Nanobody design against the phosphocarrier protein HPr

This site on HPr mixes two kinds of chemistry on a mostly helical surface. Arginine, lysine and glutamate side chains, which are costly to take out of water without a partner, lie beside nonpolar ones that favor burial. A binder has to accommodate both with loops of a suitable shape. The target here was HPr from an unclassified Planctomycetota bacterium, possibly a single domain of a longer protein, and the binder was a 125-residue nanobody. All structures were modeled, so every effect on binding is a prediction and not a measurement.

Target sequence: MEAKAVVQSAQGLHVRPARIVWENARRFDAEIRIRKGHRDFDVKSIFDIMELDAAKGTELTVRARGADAKKAVNVLVGLIGTDLDAVP

Starting nanobody: QVQLQESGGGLVQPGGSLRLSCAASGFTFSDYAIGWFRQAPGKEREFVAASNWSDGSTNYADSVKGRFTISTDNAKNTVYLQMNSLNSGDTAVYYCAADLGGFAKDTGPHFYLYWGQGTQVTVSS

Predicted starting complex, target first:
Amino acid sequence: MEAKAVVQSAQGLHVRPARIVWENARRFDAEIRIRKGHRDFDVKSIFDIMELDAAKGTELTVRARGADAKKAVNVLVGLIGTDLDAVP
Amino acid sequence: QVQLQESGGGLVQPGGSLRLSCAASGFTFSDYAIGWFRQAPGKEREFVAASNWSDGSTNYADSVKGRFTISTDNAKNTVYLQMNSLNSGDTAVYYCAADLGGFAKDTGPHFYLYWGQGTQVTVSS
Repeated sequence: MEAKAVVQSAQGLHVRPARIVWENARRFDAEIRIRKGHRDFDVKSIFDIMELDAAKGTELTVRARGADAKKAVNVLVGLIGTDLDAVP
Repeated sequence: QVQLQESGGGLVQPGGSLRLSCAASGFTFSDYAIGWFRQAPGKEREFVAASNWSDGSTNYADSVKGRFTISTDNAKNTVYLQMNSLNSGDTAVYYCAADLGGFAKDTGPHFYLYWGQGTQVTVSS
């Protein structure tokens, strides 16, 4: 399962938005990866998600495999496409 | 644009009842969980209740079990919180929120992406 998203968090996927994505990813029974350019990141690895550090406007490809793959892709695309710094 | 709007707050005496409404616009409550949170002055937002729209699962904070009931109206894209036997500890701003993950058992506000602006509930004699 695969879909694209454009980062909408005003300061990119820095510490707080990255943690929100990581915590949500852990809820799903799926392997979840994000591709930025030619780099590939495991969304369930806190080290990978912090290194991702994608700026606002960056196009990412979200991929998932497993029982929850479709839901995981839909939720993560929604998170990436939201300004997470504006969420309380 | 997804928006949530709460209504139904007000002033009520101890032992009284109120029904809060949460109307959604910009999406339908398909696979989301819809939750109610509350915040008293100087305190953090506290989970109250949640329901998954698709499977009907519910979750309640212990402090409101047996007094509060969450329900849904699919045709109106609206979630209700019936609050009975209110006491002064229930005084707070009540927020409606949506969790795209849909897990009603998860109580963390960080799972909730969309939030309403809140409605004030005041319980006083």

Residues are numbered sequentially along each chain, not by an antibody scheme. In the starting model, most contacts came from the nanobody's CDR3 loop. Its D99 and D106 formed salt bridges with target R27, while F103 lay against target R27 and F28, and F111 against target E23 and R27. Binder H110 hydrogen-bonded to target E23, and the G101 backbone to target K71. Binder L100 rested on target V75, L113 on target L79 and T82, and framework residues R45 and W115 on target P88.

Each round mutated the reference, meaning the best design so far, and was compared with it. Mutations always refer to the nanobody.

Round 1. G102W/F103M/F111Y was predicted to be very damaging and was dropped. In the reference CDR3, G102 had grazed target K71, while the two phenylalanines lay against target R27 and its neighbors. The variant could not be placed on the target with confidence. Added bulk, a lost ring and a new hydroxyl arrived together, so none could be singled out.

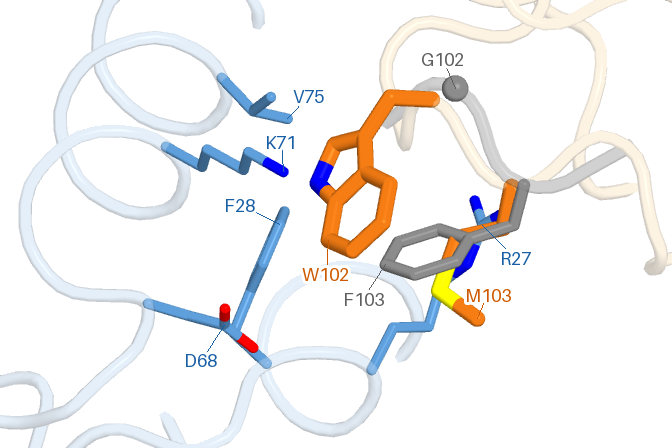
F103M and G102W near target R27, F28, K71 and V75, with old side chains in gray, new ones in orange and target residues in blue. These views use one predicted model apiece and draw its polar contacts as dashes; a bond that most other predictions lack is treated as absent in the text.

Round 2. F111E alone gave a large predicted loss and was not kept. The CDR3 phenyl ring had covered target E23 and R27, and no reliable complex emerged without it. Glutamate might in principle pair with the arginine, but it probably gave up too much nonpolar surface and brought a negative charge close to E23.

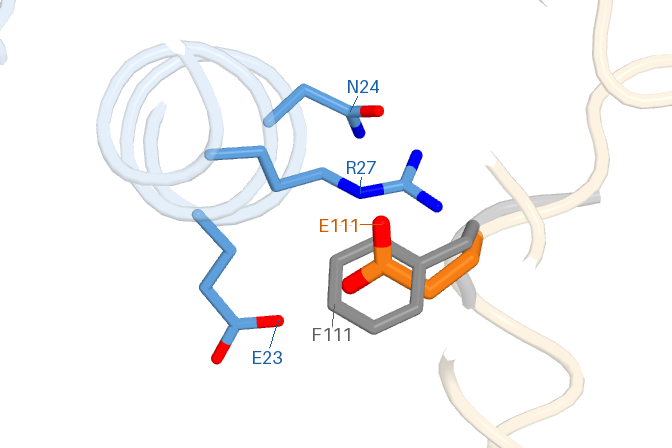
F111E laid onto the earlier design's pose, beside target E23, N24 and R27.

Round 3. G102D/H110Y/F111V was predicted to bind far more weakly, leaving the reference unchanged. These CDR3 mutations put an acid near target K71, replaced the histidine bonded to target E23, and shrank the side chain over E23 and R27. The pose became uncertain. Loss of the F111 ring was a plausible cause, though the other two mutations could have contributed.

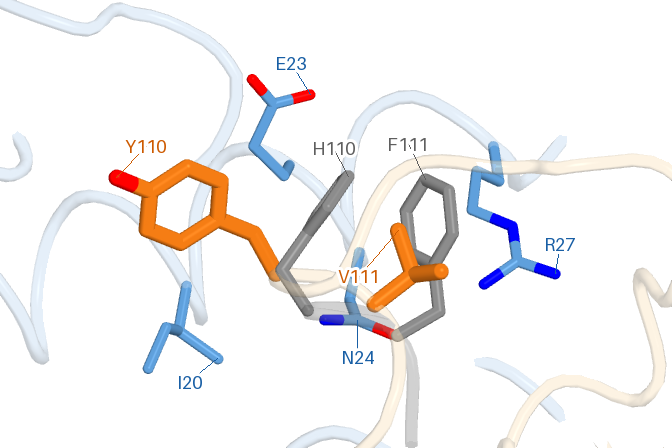
H110Y and F111V with target I20, E23, N24 and R27.

Round 4. D31Q was predicted to be tolerated, with no clear gain, and was not carried forward. In CDR1, the longer glutamine settled against target K71, which the aspartate had only brushed. The pose shifted, bringing binder F29 onto target G78 and binder Y114 onto target V87. In exchange, binder R45 left target P88, G101 lost its hydrogen bond to target K71, and D106 lost its packing against target R27. The gains and losses apparently canceled.

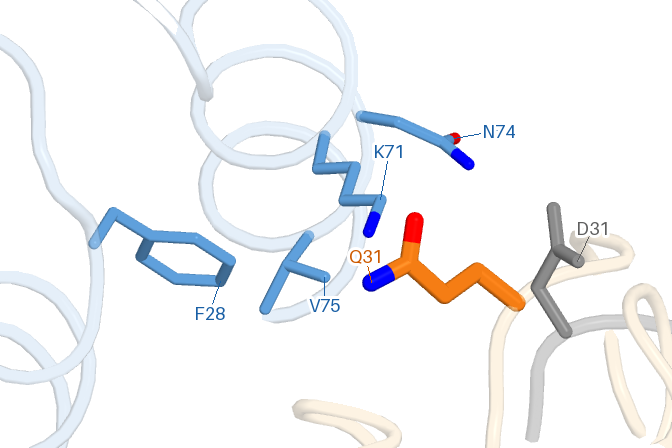
D31Q with target F28, K71, N74 and V75.

Round 5. For G102D by itself, the prediction was weaker binding, and it was set aside. The CDR3 glycine had made only marginal contact with target K71. An acid beside a lysine looks attractive, but the model yielded no dependable pose. The loop may need glycine's flexibility or small size here more than an extra charge.

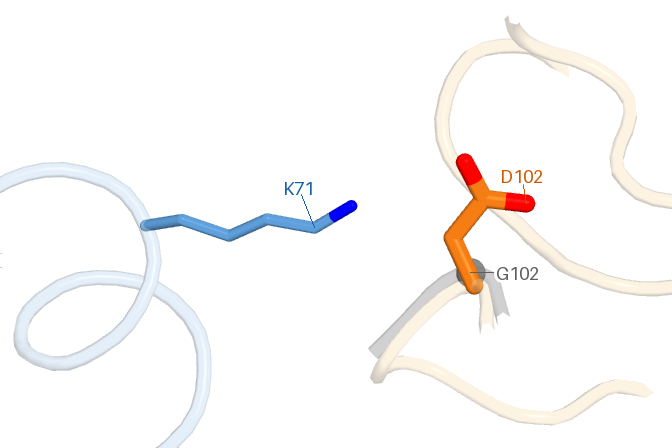
G102D beside target K71.

Round 6. G101Q brought a large predicted loss and was discarded. This CDR3 glycine had hydrogen-bonded to target K71 through its backbone, and with glutamine the binding mode was unresolved. A backbone that close to the target may leave little room for a side chain.

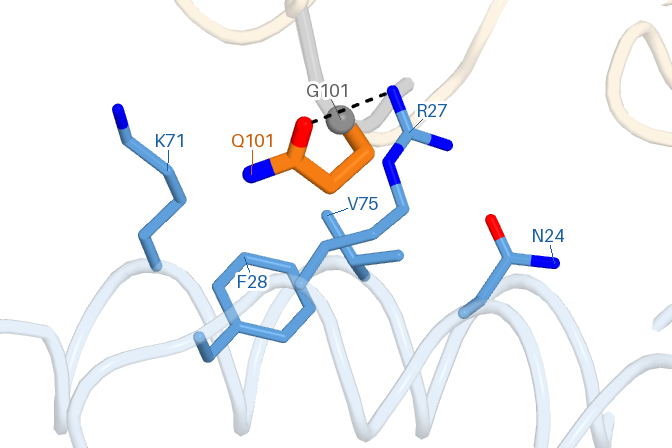
G101Q amid target N24, R27, F28, K71 and V75.

Round 7. G101I was predicted to be severely damaging, so glycine stayed. Again no trustworthy pose replaced the one with the backbone bond to target K71. Since a nonpolar side chain fared as poorly as a polar one, size or backbone geometry seemed a likelier explanation than polarity.

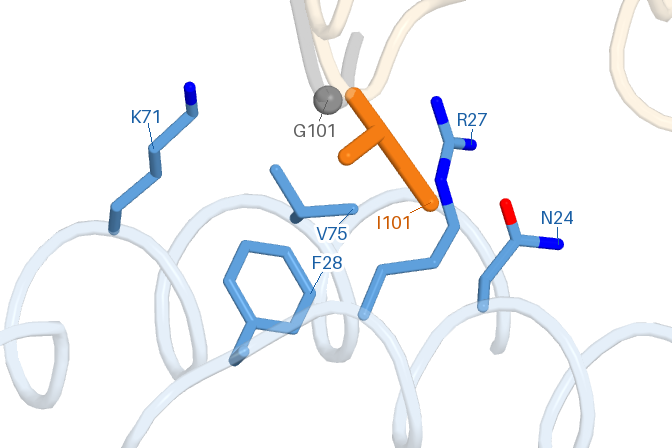
G101I with target N24, R27, F28, K71 and V75.

Round 8. G101S was predicted to bind more weakly and was also dropped. The loss was milder than with glutamine or isoleucine, but the complex was still uncertain, and the bond to target K71 could not be confirmed. Even a small side chain seemed to crowd this spot or to restrict a turn that glycine allows.

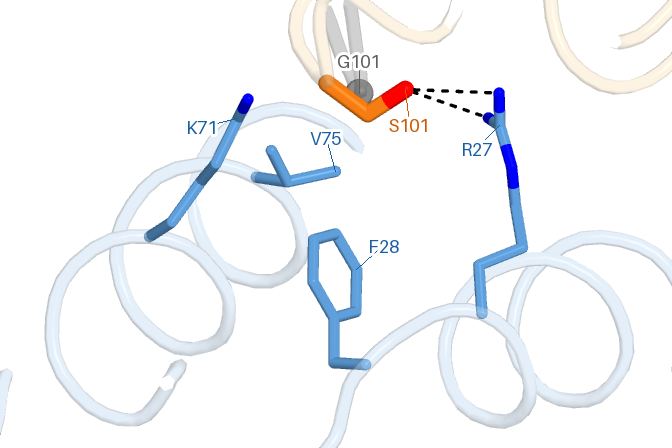
G101S near target R27, F28, K71 and V75.

Round 9. L100P was predicted to be advantageous and became the reference. The CDR3 leucine had rested against target V75, whereas proline made only light contact with it, and binder R45 lost its contact with target P88. The contacts therefore did not explain the gain. One possibility is that proline, whose ring restricts the backbone, held the loop in a shape suited to binding.

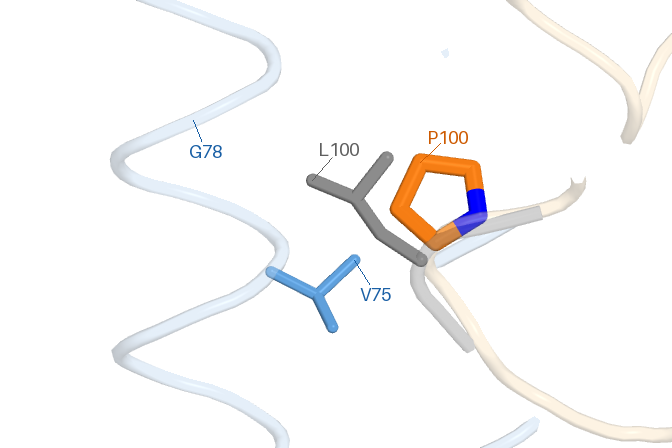
L100P beside target V75 and G78.

Round 10. H110I, added to the proline design, gave a predicted gain and was carried forward. In the reference, this CDR3 histidine lay against target E23 alone. Isoleucine kept that contact and also reached target R19 and I20. Its branched hydrocarbon probably suited the patch formed by I20 and the nonpolar stems of the two charged residues.

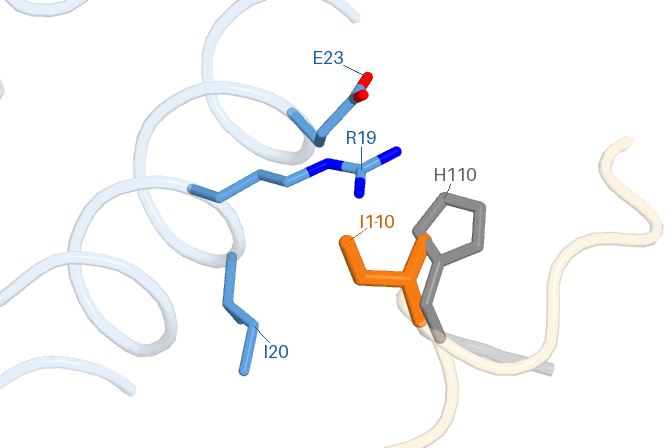
H110I with target R19, I20 and E23.

Round 11. P100A was predicted to be damaging, and proline was retained. Alanine skimmed target V75 much as proline had, and it also brushed target K71. With so little difference in contacts, the loss was consistent with proline acting through the shape of CDR3.

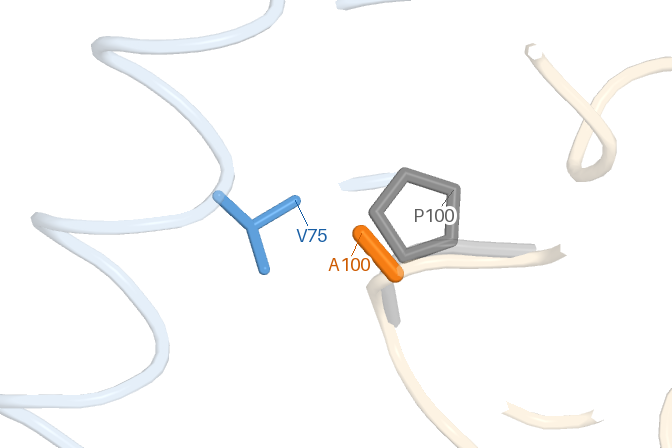
P100A next to target V75.

Round 12. F29I/A104V/G108R was predicted to bind more tightly, and all three mutations entered the reference. Position 29 in CDR1 and position 104 in CDR3 had no persistent target contact before or after. In CDR3, R108 formed a salt bridge with target E23 where glycine had made no lasting contact, although it also came near the like charge of target R19. The bridge was the most visible explanation, but the three mutations were not tested separately.

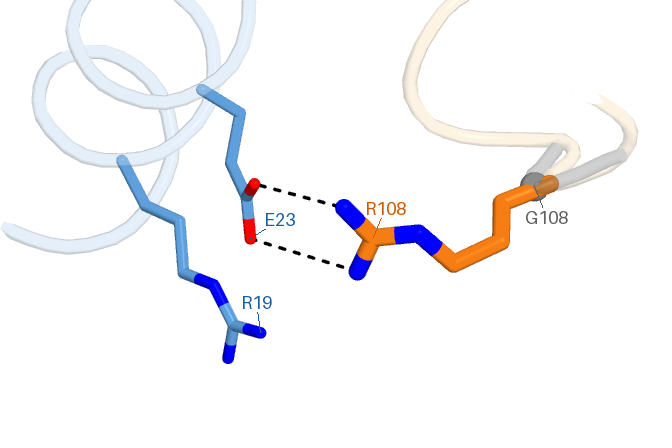
G108R with target R19 and E23.

Round 13. D99T/P100G/F103G produced a large predicted loss and was rejected. In the reference CDR3, D99 paired with target R27, and F103 covered target R27 and F28. P100 now sat against target V75 and made a backbone hydrogen bond to target K71. The variant had no well-defined pose. It had lost a charge, a backbone restraint and an aromatic ring at once, and their shares of the loss were unknown.

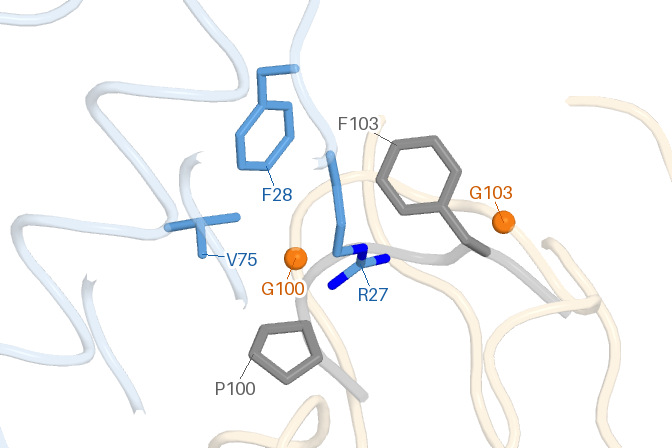
P100G and F103G with target R27, F28 and V75.

Round 14. D99E, which adds just one methylene group, was predicted to be very damaging and was not adopted. The CDR3 salt bridge with target R27 survived, but binder I110 lost its contact with target E23. The longer acid may have kept its partner only by displacing the loop. Matching the charge was evidently not enough in this model.

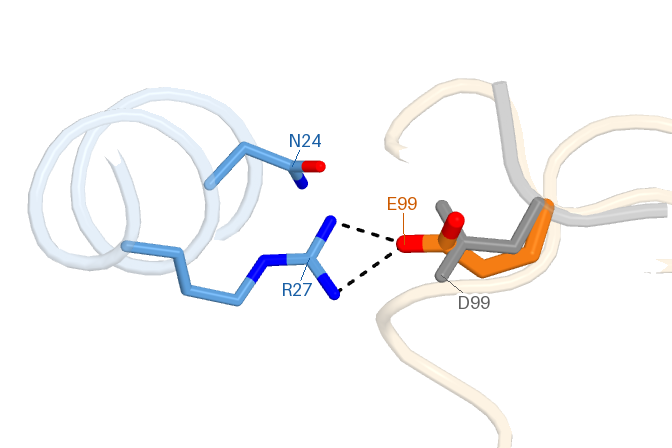
D99E with target N24 and R27.

Round 15. With D106N, predicted binding was far weaker, so the aspartate stayed. This CDR3 residue had both leaned on target R27 and formed a salt bridge with it, and the variant could not be positioned reliably. Asparagine is nearly the same size but neutral, which suggested that the negative charge was what mattered.

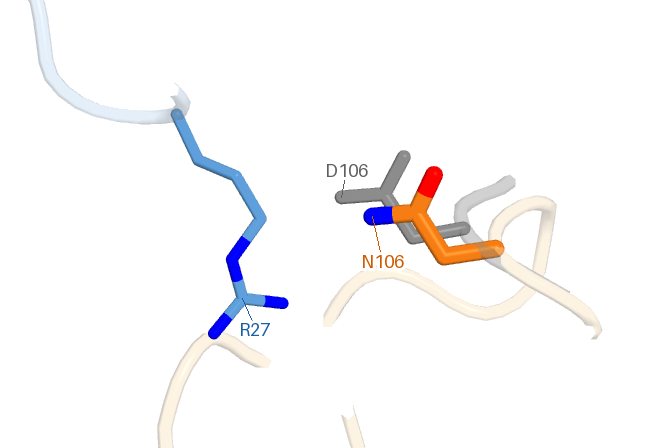
D106N beside target R27.

Round 16. G101L/F103L/L113I was a large predicted loss and was dropped. Within CDR3, L101 pressed against target R27, F28 and K71, which glycine had only skirted. However, L103 merely grazed target R27 and no longer covered F28, while I113 kept target L79 but lost T82. Elsewhere, binder I110 gained a backbone hydrogen bond to target N24 and binder W115 reached target V87, while binder F111 lost its contact with N24. The new contacts apparently did not make up for the disturbed ones, though no single mutation could be blamed.

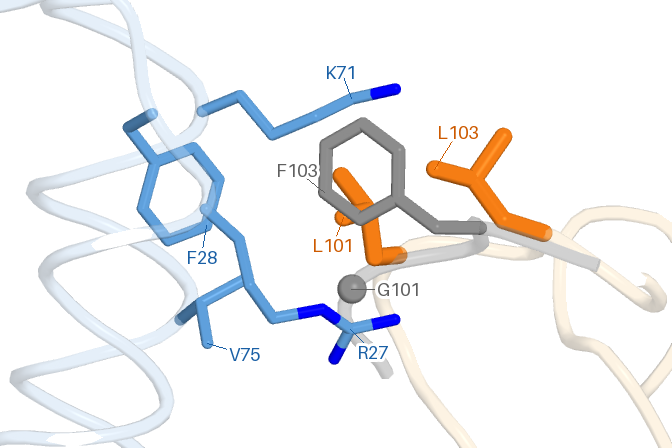
G101L and F103L with target R27, F28, K71 and V75.

Round 17. R108W was predicted to bind much more weakly, and arginine was kept. Tryptophan at this CDR3 position made only glancing contact with target E23. It removed both the salt bridge and the like-charge approach to target R19, so the bridge seemed to be worth more than the repulsion cost. The bulky indole may also have fitted poorly.

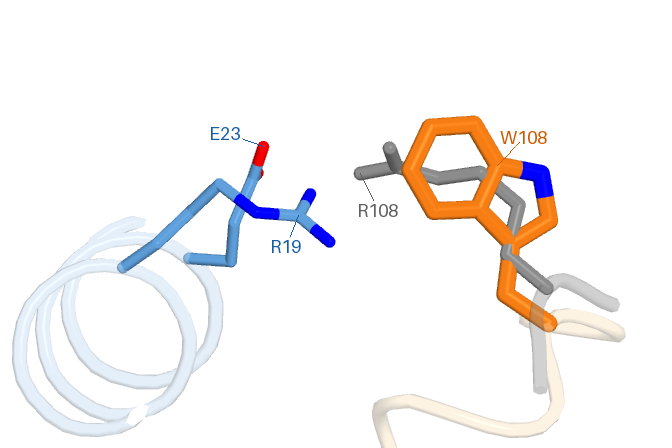
R108W with target R19 and E23.

Round 18. G101P was predicted to be highly damaging and was not kept. The CDR3 glycine had lain in light contact with target R27, F28, K71 and V75, and proline left no credible pose. The residue that had helped at position 100 did not suit its neighbor. Like the other replacements at 101, it added bulk and narrowed the backbone's options.

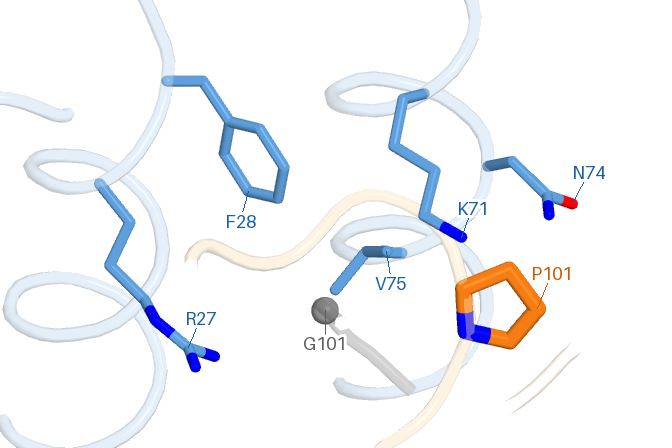
G101P laid onto the earlier design's pose, near target R27, F28, K71, N74 and V75.

Round 19. P100D led to a large predicted loss, and the reference stood. Proline had rested on target V75 with its backbone bonded to target K71, whereas the aspartate variant had no settled binding mode. Aspartate probably gave up the restraint on CDR3 and also placed a charge against nonpolar V75, which could explain why it fared worse than alanine.

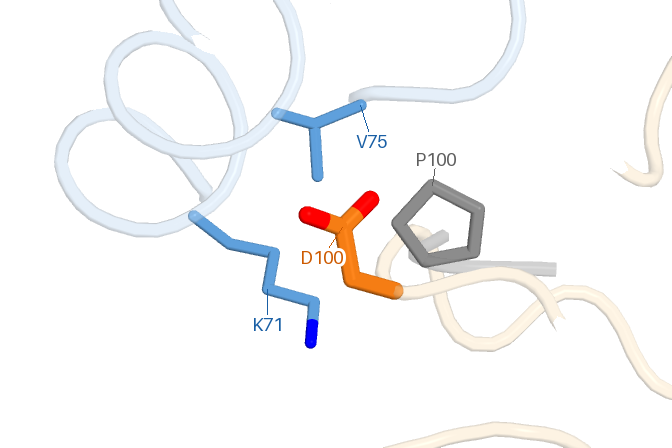
P100D laid onto the earlier design's pose, beside target K71 and V75.

The best design overall came from round 12 and carried F29I/L100P/A104V/G108R/H110I. It was predicted to bind far more tightly than the starting nanobody, and its interface was modeled with confidence.

Final nanobody: QVQLQESGGGLVQPGGSLRLSCAASGFTISDYAIGWFRQAPGKEREFVAASNWSDGSTNYADSVKGRFTISTDNAKNTVYLQMNSLNSGDTAVYYCAADPGGFVKDTRPIFYLYWGQGTQVTVSS

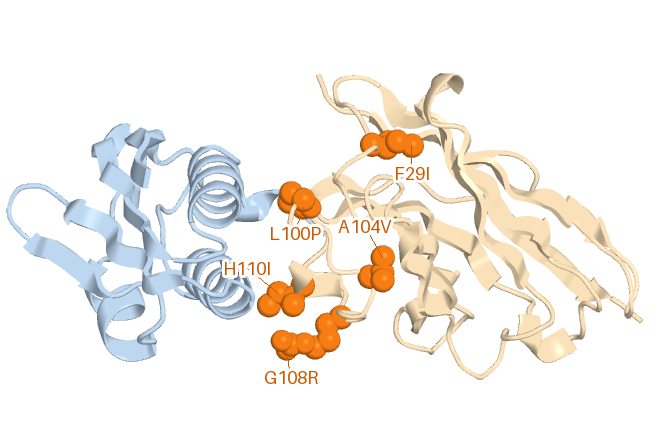
The whole final complex, with the target in pale blue, the binder in pale orange and the side chains that differ from the start as orange spheres.

The predictions favored a CDR3 that surrounded target R27 with two short acids and two aromatic rings. Binder D99 and D106 supplied the salt bridges, and neither lengthening the first nor neutralizing the second was tolerated. Binder F111 spanned target E23, N24 and R27, and binder F103 covered target R27 and F28. The case for F103 was less direct, because it was only ever changed along with other residues.

Around target E23, the models favored a branched nonpolar side chain at binder position 110, reaching target I20, and an arginine at 108 to pair with the glutamate. Near target K71 and V75, they favored proline at binder position 100 followed by two glycines, probably for the loop shape these allow. Binder L113 on target L79 and T82, and binder W115 on target P88, completed the interface, although neither was tested alone. The separate value of I29 and V104 remained unknown.

On these predictions, the changes to avoid were any of the tested side chains at binder position 101, acids at 100, 102 or 111, a longer acid at 99, loss of the charge at 106, and tryptophan in place of R108.